The target was a Lactobacillaceae protein annotated as a twin-arginine translocation pathway signal: MADEQNALVLYFSWSGNTKRAAQQVQRLSGADIEEIQPVVPYSSDYQAAGKRAEGEKDQAIHPEIRPLTSDLTAYDVIYVGFPTWWYQPPMIIHSLFEQNDFKGKRIIPFVTSASSSVTDSVPVLQQLATAAGAELEQGFTANKPRIIEKYFK

Our starting design was a minibinder of three helices: MSTEEEDSERIRALGAIYRSLFRAFRELEALDEEGSDVEAALEALRRAEHRAFRERDRLGSRSPKNEEIFFNAMMAVGFMEDQ

The predicted pose of the binder on its target:
Amino acid sequence: MADEQNALVLYFSWSGNTKRAAQQVQRLSGADIEEIQPVVPYSSDYQAAGKRAEGEKDQAIHPEIRPLTSDLTAYDVIYVGFPTWWYQPPMIIHSLFEQNDFKGKRIIPFVTSASSSVTDSVPVLQQLATAAGAELEQGFTANKPRIIEKYFK
Amino acid sequence: MSTEEEDSERIRALGAIYRSLFRAFRELEALDEEGSDVEAALEALRRAEHRAFRERDRLGSRSPKNEEIFFNAMMAVGFMEDQ
């Protein structure tokens, strides 16, 4: 009832688990969906991707993302999905907020992780949402389908 | 032993602790059980793992060598792999 607003799922996925979570969020919410694509894709090589991700975090590098095809003015609620890297969002999530206008949006994060939770990403997401004029809402750790279903109960 | 060697040994020990906590978390979560006791145990393991990650700064300077040692410990347990 509170979510009769138009919704969009924006997600970044490296190995596919976040993509599967995002697809379930789309089904349960009725949202539209779009993948966030870095201009320079991350390597499929585990060591290389890990090294790049650590370097981006340590050097505060915000890699450029491709322009979104979705028109953000059409949506009130934005689900933002990503894997947890180095106990925070991948640095391209900074680029998402910097390259697009999220003013007035309700931001609901969902994360996938080996052992982290969405709470690890909240400090960064709160800073990004506040700077964008958006409202950060309660997110969830989307590691298991039953957790995702529970959020939408 | 030099200070640099002492710092590297401490970082290796911390890496071993991190790997043990990470694996314990993964094994407990793989049971896929619900309940406040299981959830509290998972949270305690996650907090300890996170503390080990943050403690690397306190045990020594973040030199390229020490960063590589801890990076390798994290990567060895599949830190960036999805479940």

Let's begin with the site. The target offered an aromatic patch of Tyr46, Trp85, Trp86 and Tyr87, a loop of small residues from Ser113 to Ser117, and a basic edge at Lys144 and Arg146. Every structure and binding outcome here came from computation, and none was measured. Each mutant was made from the running best and compared with it.

## Glu68 to Gln

Glu68, in the binder's third helix, had no lasting contact with the target. Carrying Gln there, the binder was predicted to attach about as firmly as before. The amide only grazed the target's Lys51, so there was probably little to gain or lose.

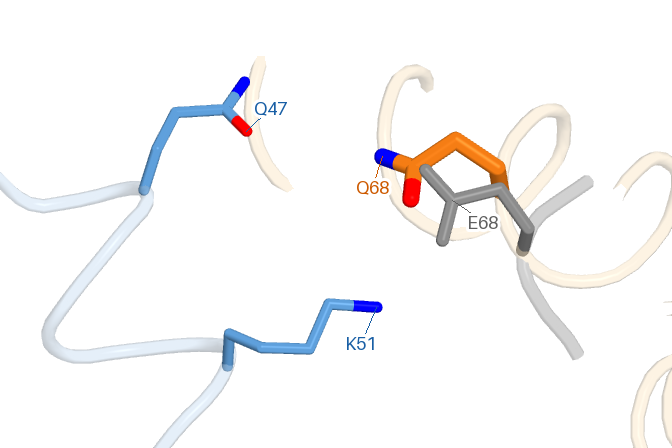
Glu68 to Gln beside the target's Gln47 and Lys51, with the old side chain gray, the new one orange and target residues blue. Here and below, any dashes link polar atoms that lie close in one sampled model; only those that persist from model to model count as bonds in the text.

## Arg46 to Glu

In the binder's second helix, Arg46 lay along the target's Ser115 to Ser117 and formed a salt bridge with its Asp120. The computed verdict on Glu was essentially unchanged binding. Glu46 brought a like charge near Asp120 but hydrogen-bonded to Ser117, and these effects may have cancelled.

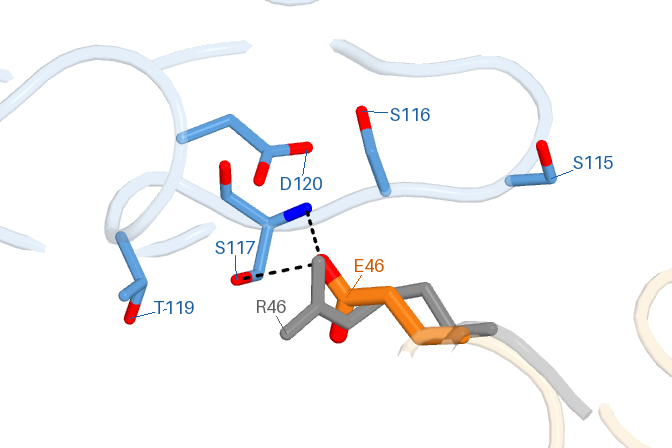
Arg46 to Glu, with the target's Ser115, Ser116, Ser117 and Asp120.

## Arg26 to Tyr

Arg26, in the binder's first helix, just brushed the target's Ala114. In silico, Tyr left affinity about where it was. The ring found no steady partner, which suggested that this position contributed little.

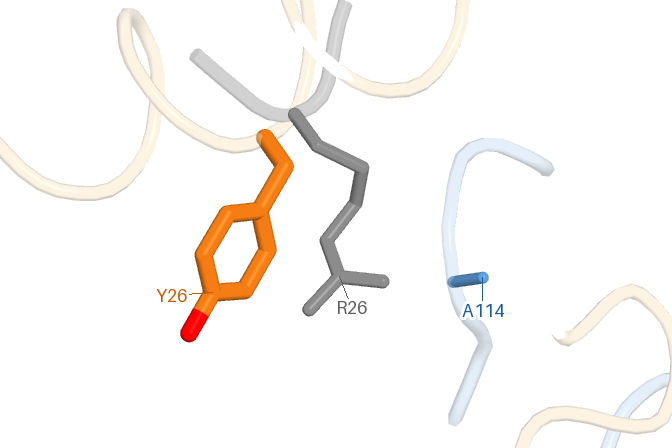
Arg26 to Tyr near the target's Ala114.

## Glu34 to Phe

The binder's loop residue Glu34 rested against the target's Arg146 in a salt bridge. With Phe in place, the target was predicted to be engaged about as well as by the running best, still the starting design. The ring stayed against Arg146, perhaps making up for the lost ion pair, since aromatic faces suit arginine.

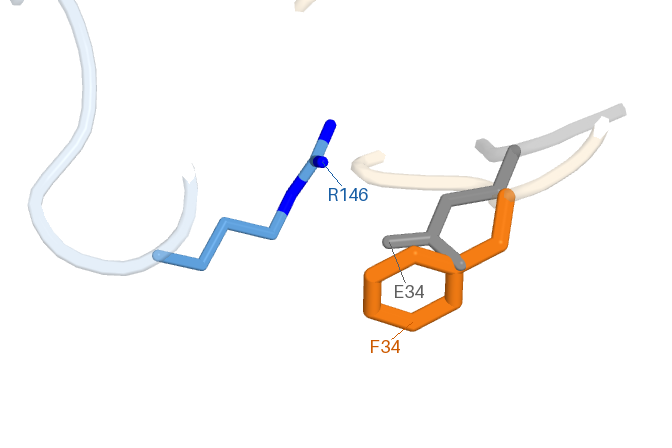
Glu34 to Phe beside the target's Arg146.

## Glu29 to Asp

Back in the binder's first helix, Glu29 touched the target's Lys144 and made a backbone hydrogen bond to it. With Asp, predicted affinity improved, and this mutant became the running best. Asp29 kept the hydrogen bond and added a salt bridge to Lys144, while the binder's Arg26 settled against the target's Ala114. The shorter side chain apparently placed the same charge better.

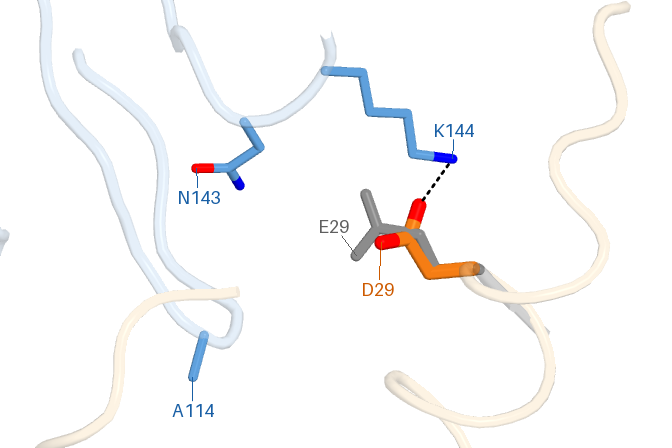
Glu29 to Asp, with the target's Ala114, Asn143 and Lys144.

## Phe25 to Tyr

One helical turn away, the binder's Phe25 leaned on the target's Ser115. Carrying Tyr, the binder was expected to hold on with much the same firmness. The ring still met Ser115, and the added hydroxyl seemed to offer nothing useful.

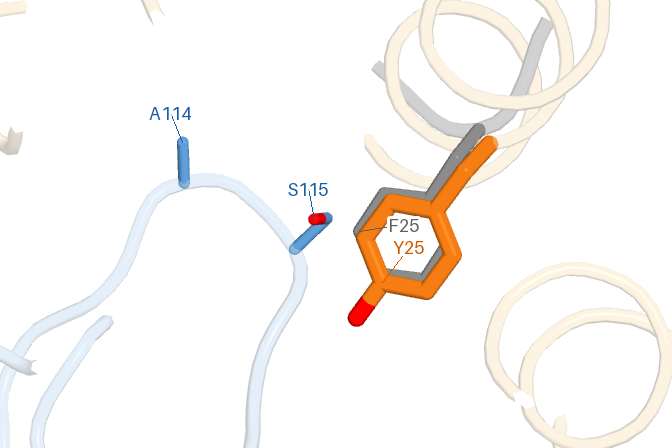
Phe25 to Tyr beside the target's Ala114 and Ser115.

## Phe71 to Tyr

Phe71, in the binder's third helix, nestled among the target's Gly50, Lys51, Glu54 and Trp86. The verdict on Tyr was no real change in predicted binding. It kept those contacts and hydrogen-bonded to the backbone of Lys51. Remember that such a bond replaces one to water, so the net gain may have been negligible.

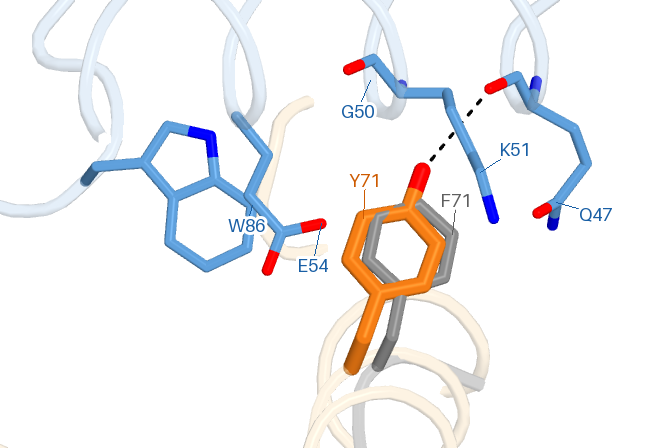
Phe71 to Tyr among the target's Gly50, Lys51, Glu54 and Trp86.

## Met75 to Leu

The binder's Met75, in the same helix, covered the target's Tyr46, Gln47 and Gly50, with a backbone hydrogen bond to Tyr46. As modelled, Leu did not appreciably alter affinity. It lost the hydrogen bond and the Gly50 contact but still reached Tyr46 and Gln47, which was apparently enough.

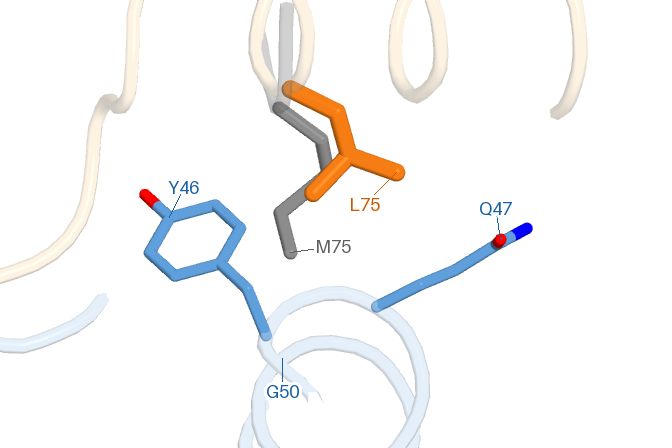
Met75 to Leu, with the target's Tyr46, Gln47 and Gly50.

## Glu33 to Asp

Glu33, in the loop after the binder's first helix, hardly reached the target's Arg146. With Asp in place, modelled binding was stronger, and the edit joined Asp29 in the running best. Asp33 had no stable target contact, so its own interactions did not explain the gain. Among several shifts elsewhere, the binder's His50 hydrogen-bonded to the target's Asp120, but that bond had also appeared in neutral mutants.

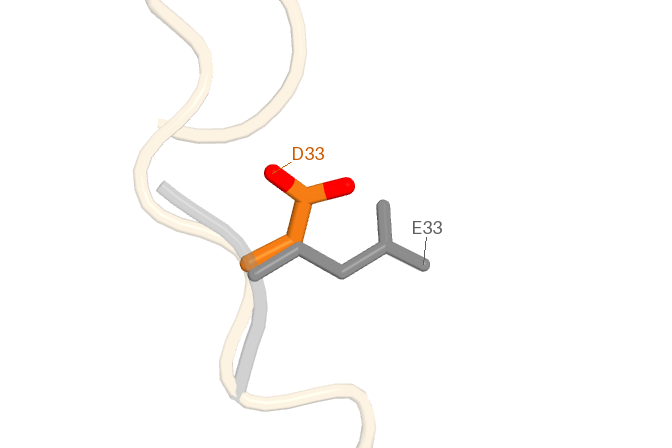
Glu33 to Asp, with no target residue close enough to be drawn.

## Met75 to Val

Recall that the binder's Met75 spanned the target's Tyr46, Gln47 and Gly50. With Val, predicted affinity worsened, so Met stayed. Val75 touched only Tyr46 and lacked the backbone hydrogen bond. Leu had lost that bond without penalty, so the likelier causes were valine's shorter reach and its branching near the backbone, which suits helices poorly.

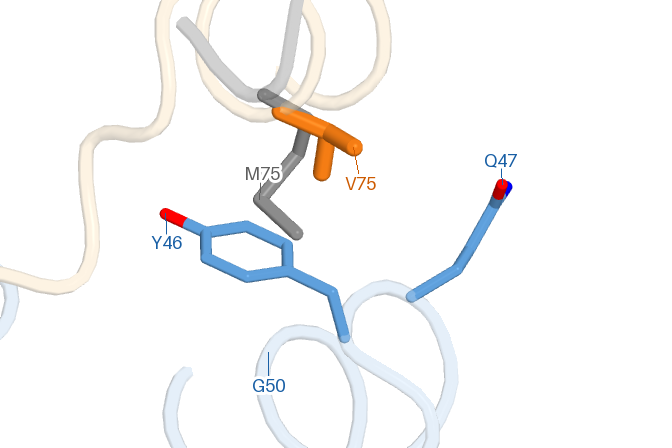
Met75 to Val, with the target's Tyr46, Gln47 and Gly50.

## Asp32 to Pro

The binder's loop residue Asp32 formed salt bridges with the target's Lys144 and Arg146. Carrying Pro, the binder was predicted to attach less firmly. Pro32 made no lasting contact, and the binder's Glu34 also let go of Arg146. Proline removed a charge and probably reshaped the loop as well.

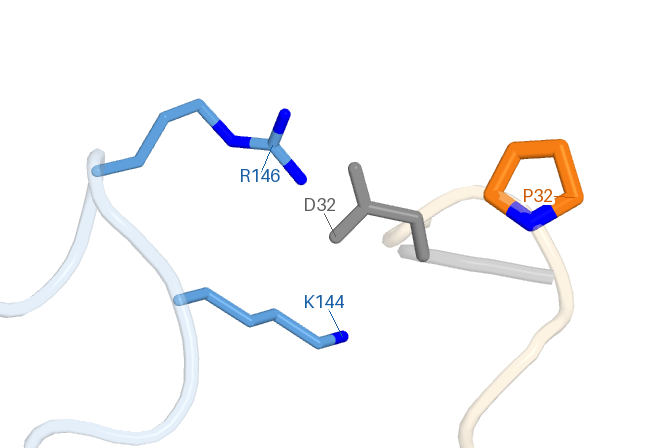
Asp32 to Pro near the target's Lys144 and Arg146.

## Phe71 to Val

The binder's Phe71 still lay between the target's Trp86 and the helix bearing Gly50, Lys51 and Glu54. The computed verdict on Val was roughly unchanged binding. It gave up Gly50 and Lys51 but kept Glu54 and Trp86, suggesting that a small hydrophobic group could do the job.

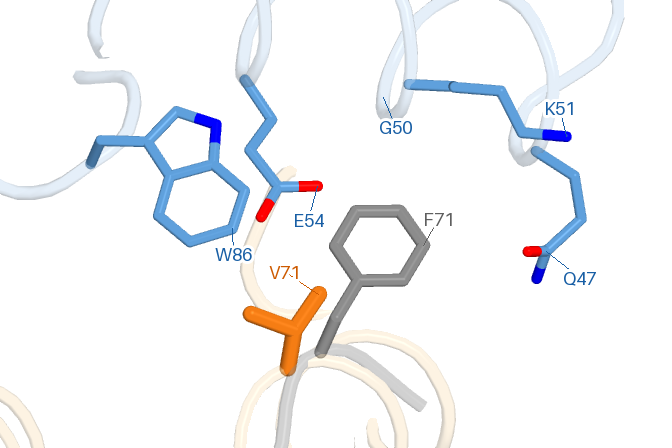
Phe71 to Val among the target's Gly50, Lys51, Glu54 and Trp86.

## Glu81 to Lys

In the binder's tail, Glu81 rested on the target's Tyr46. In silico, Lys raised affinity greatly, and it was carried into the running best. Lys81 touched the same tyrosine and formed no salt bridge. Elsewhere, the binder's Phe70 met the target's Trp86, Phe79 met Trp85, and Asp82 gained a backbone hydrogen bond to Ser15. Replacing the acid may have let the tail settle better.

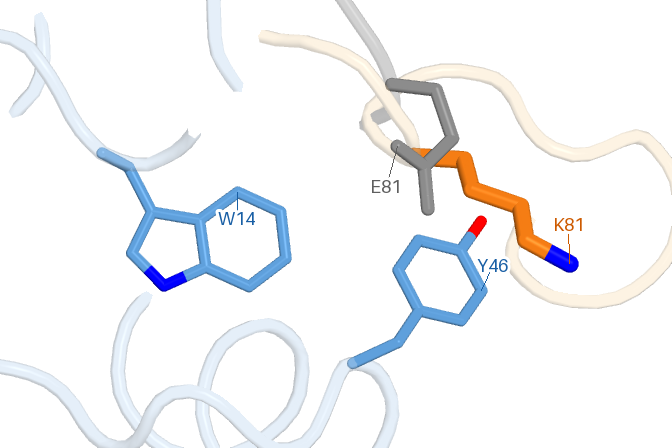
Glu81 to Lys beside the target's Trp14 and Tyr46.

## Phe79 to Val

Phe79, also in the binder's tail, sat against the target's Trp85 and Trp86, with a backbone hydrogen bond to Tyr46. With Val in place, the target was predicted to be engaged far worse than by the running best. Val79 touched the target's Trp86 and Tyr87 and bonded backbone to backbone with Trp86, but lost Trp85 and Tyr46. The binder's Phe53 and Phe70 also left Trp86, so the large ring probably organized this whole cluster.

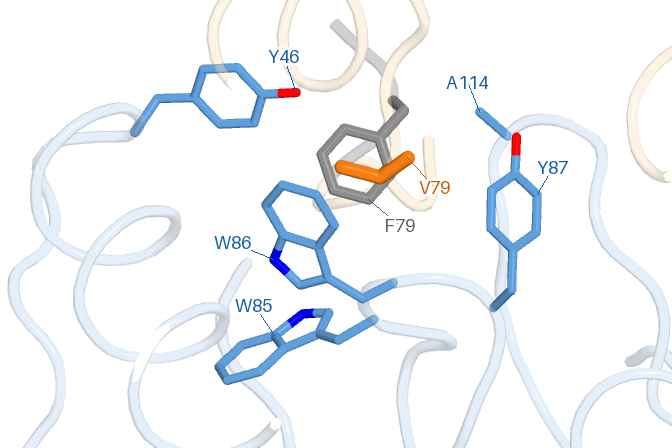
Phe79 to Val among the target's Tyr46, Trp85, Trp86 and Tyr87.

## Phe79 to Asn

Next, the same binder ring, lying against the target's Trp85 and Trp86, gave way to polar Asn. Predicted affinity fell sharply. Asn79 kept the backbone bond to the target's Tyr46, still touched Trp86 and hydrogen-bonded to its backbone, yet lost Trp85, just as Val had. Hydrogen bonding seemed a poor substitute for a broad nonpolar surface.

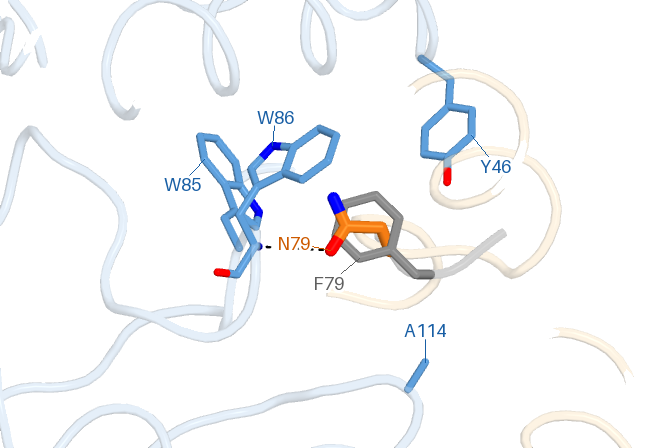
Phe79 to Asn among the target's Tyr46, Trp85 and Trp86.

## Phe71 to Asn

The binder's Phe71, you'll recall, contacted the target's Gly50, Lys51, Glu54 and Trp86. Carrying Asn, the binder was expected to hold less firmly. Asn71 touched the same residues as Val had and added hydrogen bonds to the target's Glu54 and Asp58. Since both Tyr and Val were tolerated, the likely problem was lost hydrophobic character beside Trp86.

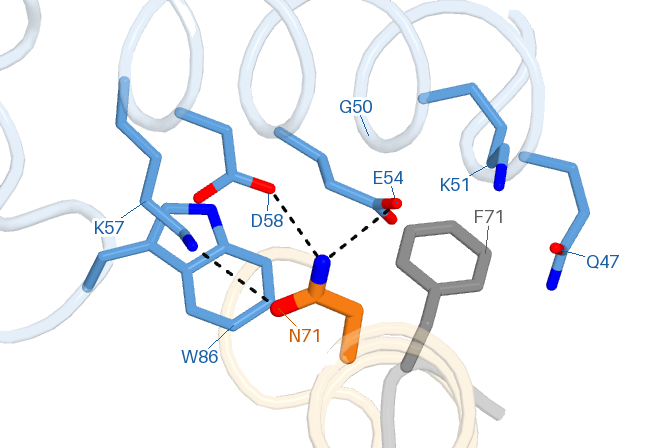
Phe71 to Asn, with the target's Glu54, Asp58 and Trp86.

## His50 to Leu

His50, in the binder's second helix, touched the target's Tyr87 and hydrogen-bonded to its Asp120. The verdict on Leu was about the same predicted binding. It kept only the Tyr87 contact, while the binder's Arg46 formed a salt bridge with Asp120, possibly compensating.

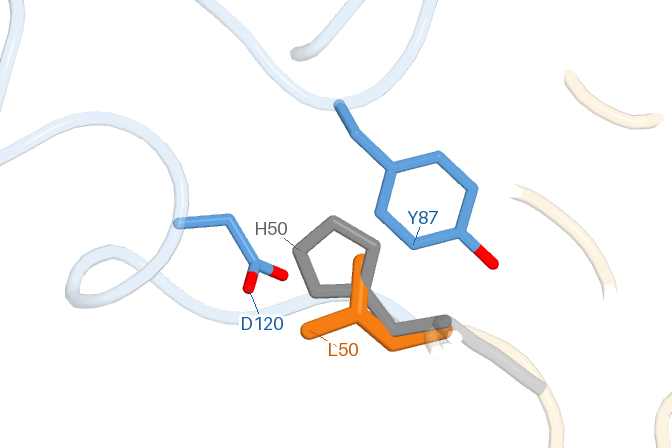
His50 to Leu, with the target's Tyr87 and Asp120.

## Lys81 to Gln

The binder's Lys81 lay against the target's Tyr46. In silico, Gln left affinity essentially as it was, and Lys stayed. Gln81 kept that contact, and because a neutral residue served equally well, the earlier gain probably came more from removing a negative charge than from adding a positive one.

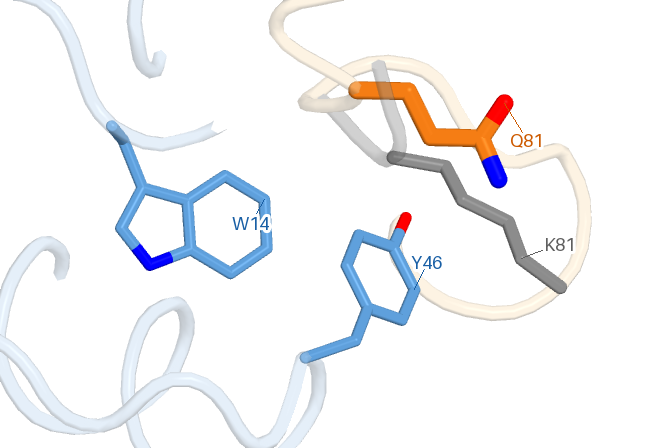
Lys81 to Gln beside the target's Trp14 and Tyr46.

## Asp82 to Leu

Near the end of the binder, Asp82 made a backbone hydrogen bond to the target's Ser15. With Leu in place, modelled binding was weaker than for the running best. Leu82 met the target's Ala114 instead, and the binder's Gln83 lost its hydrogen bond to the backbone of the target's Ser113. The hydrophobic side chain may have drawn the tail away from its polar anchors.

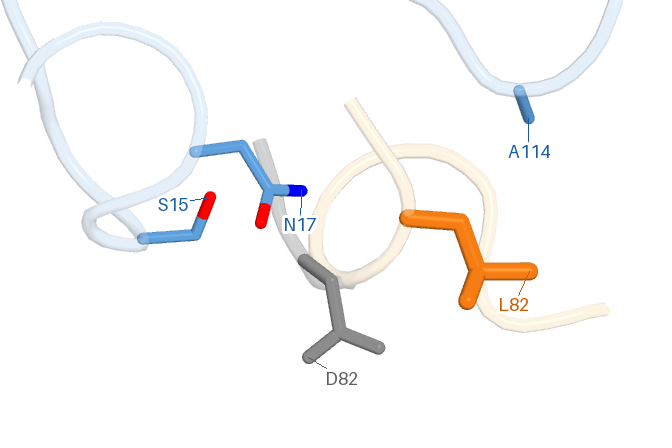
Asp82 to Leu, with the target's Ser15, Asn17 and Ala114.

The best design overall combined Glu29 to Asp, Glu33 to Asp and Glu81 to Lys, and was predicted to bind far better than the start: MSTEEEDSERIRALGAIYRSLFRAFRELDALDDEGSDVEAALEALRRAEHRAFRERDRLGSRSPKNEEIFFNAMMAVGFMKDQ

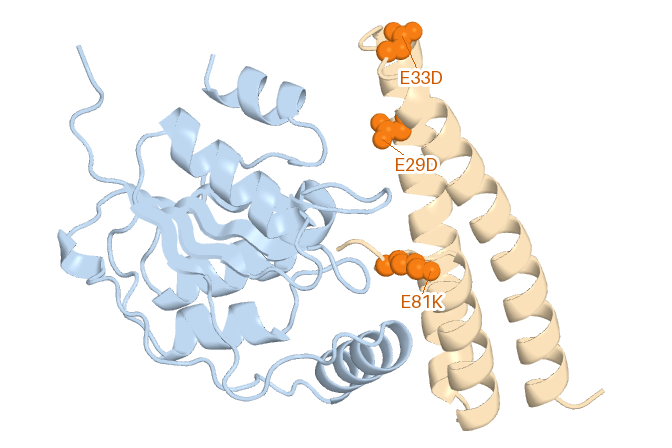
The whole final complex, with the target pale blue, the binder pale orange and the side chains that differ from the start as orange spheres.

So what did this target want from a binder? Above all, the predictions favored hydrophobic cover for its aromatic patch. That meant Phe at binder position 79, a side chain with the reach of Met or Leu at 75, and nonpolar surface at 71, where Phe, Tyr and Val all served. Facing the target's basic edge, they favored Asp at binder positions 29 and 32, and also at 33 for reasons that remained unclear. In the tail, they preferred Lys or Gln at 81 and Asp at 82.

The choices to avoid, on these predictions, were Val or Asn at 79, Val at 75, Asn at 71, Pro at 32, Glu at 81 and Leu at 82. Beside the target's tryptophans, new hydrogen bonds did not repay the loss of hydrophobic contact.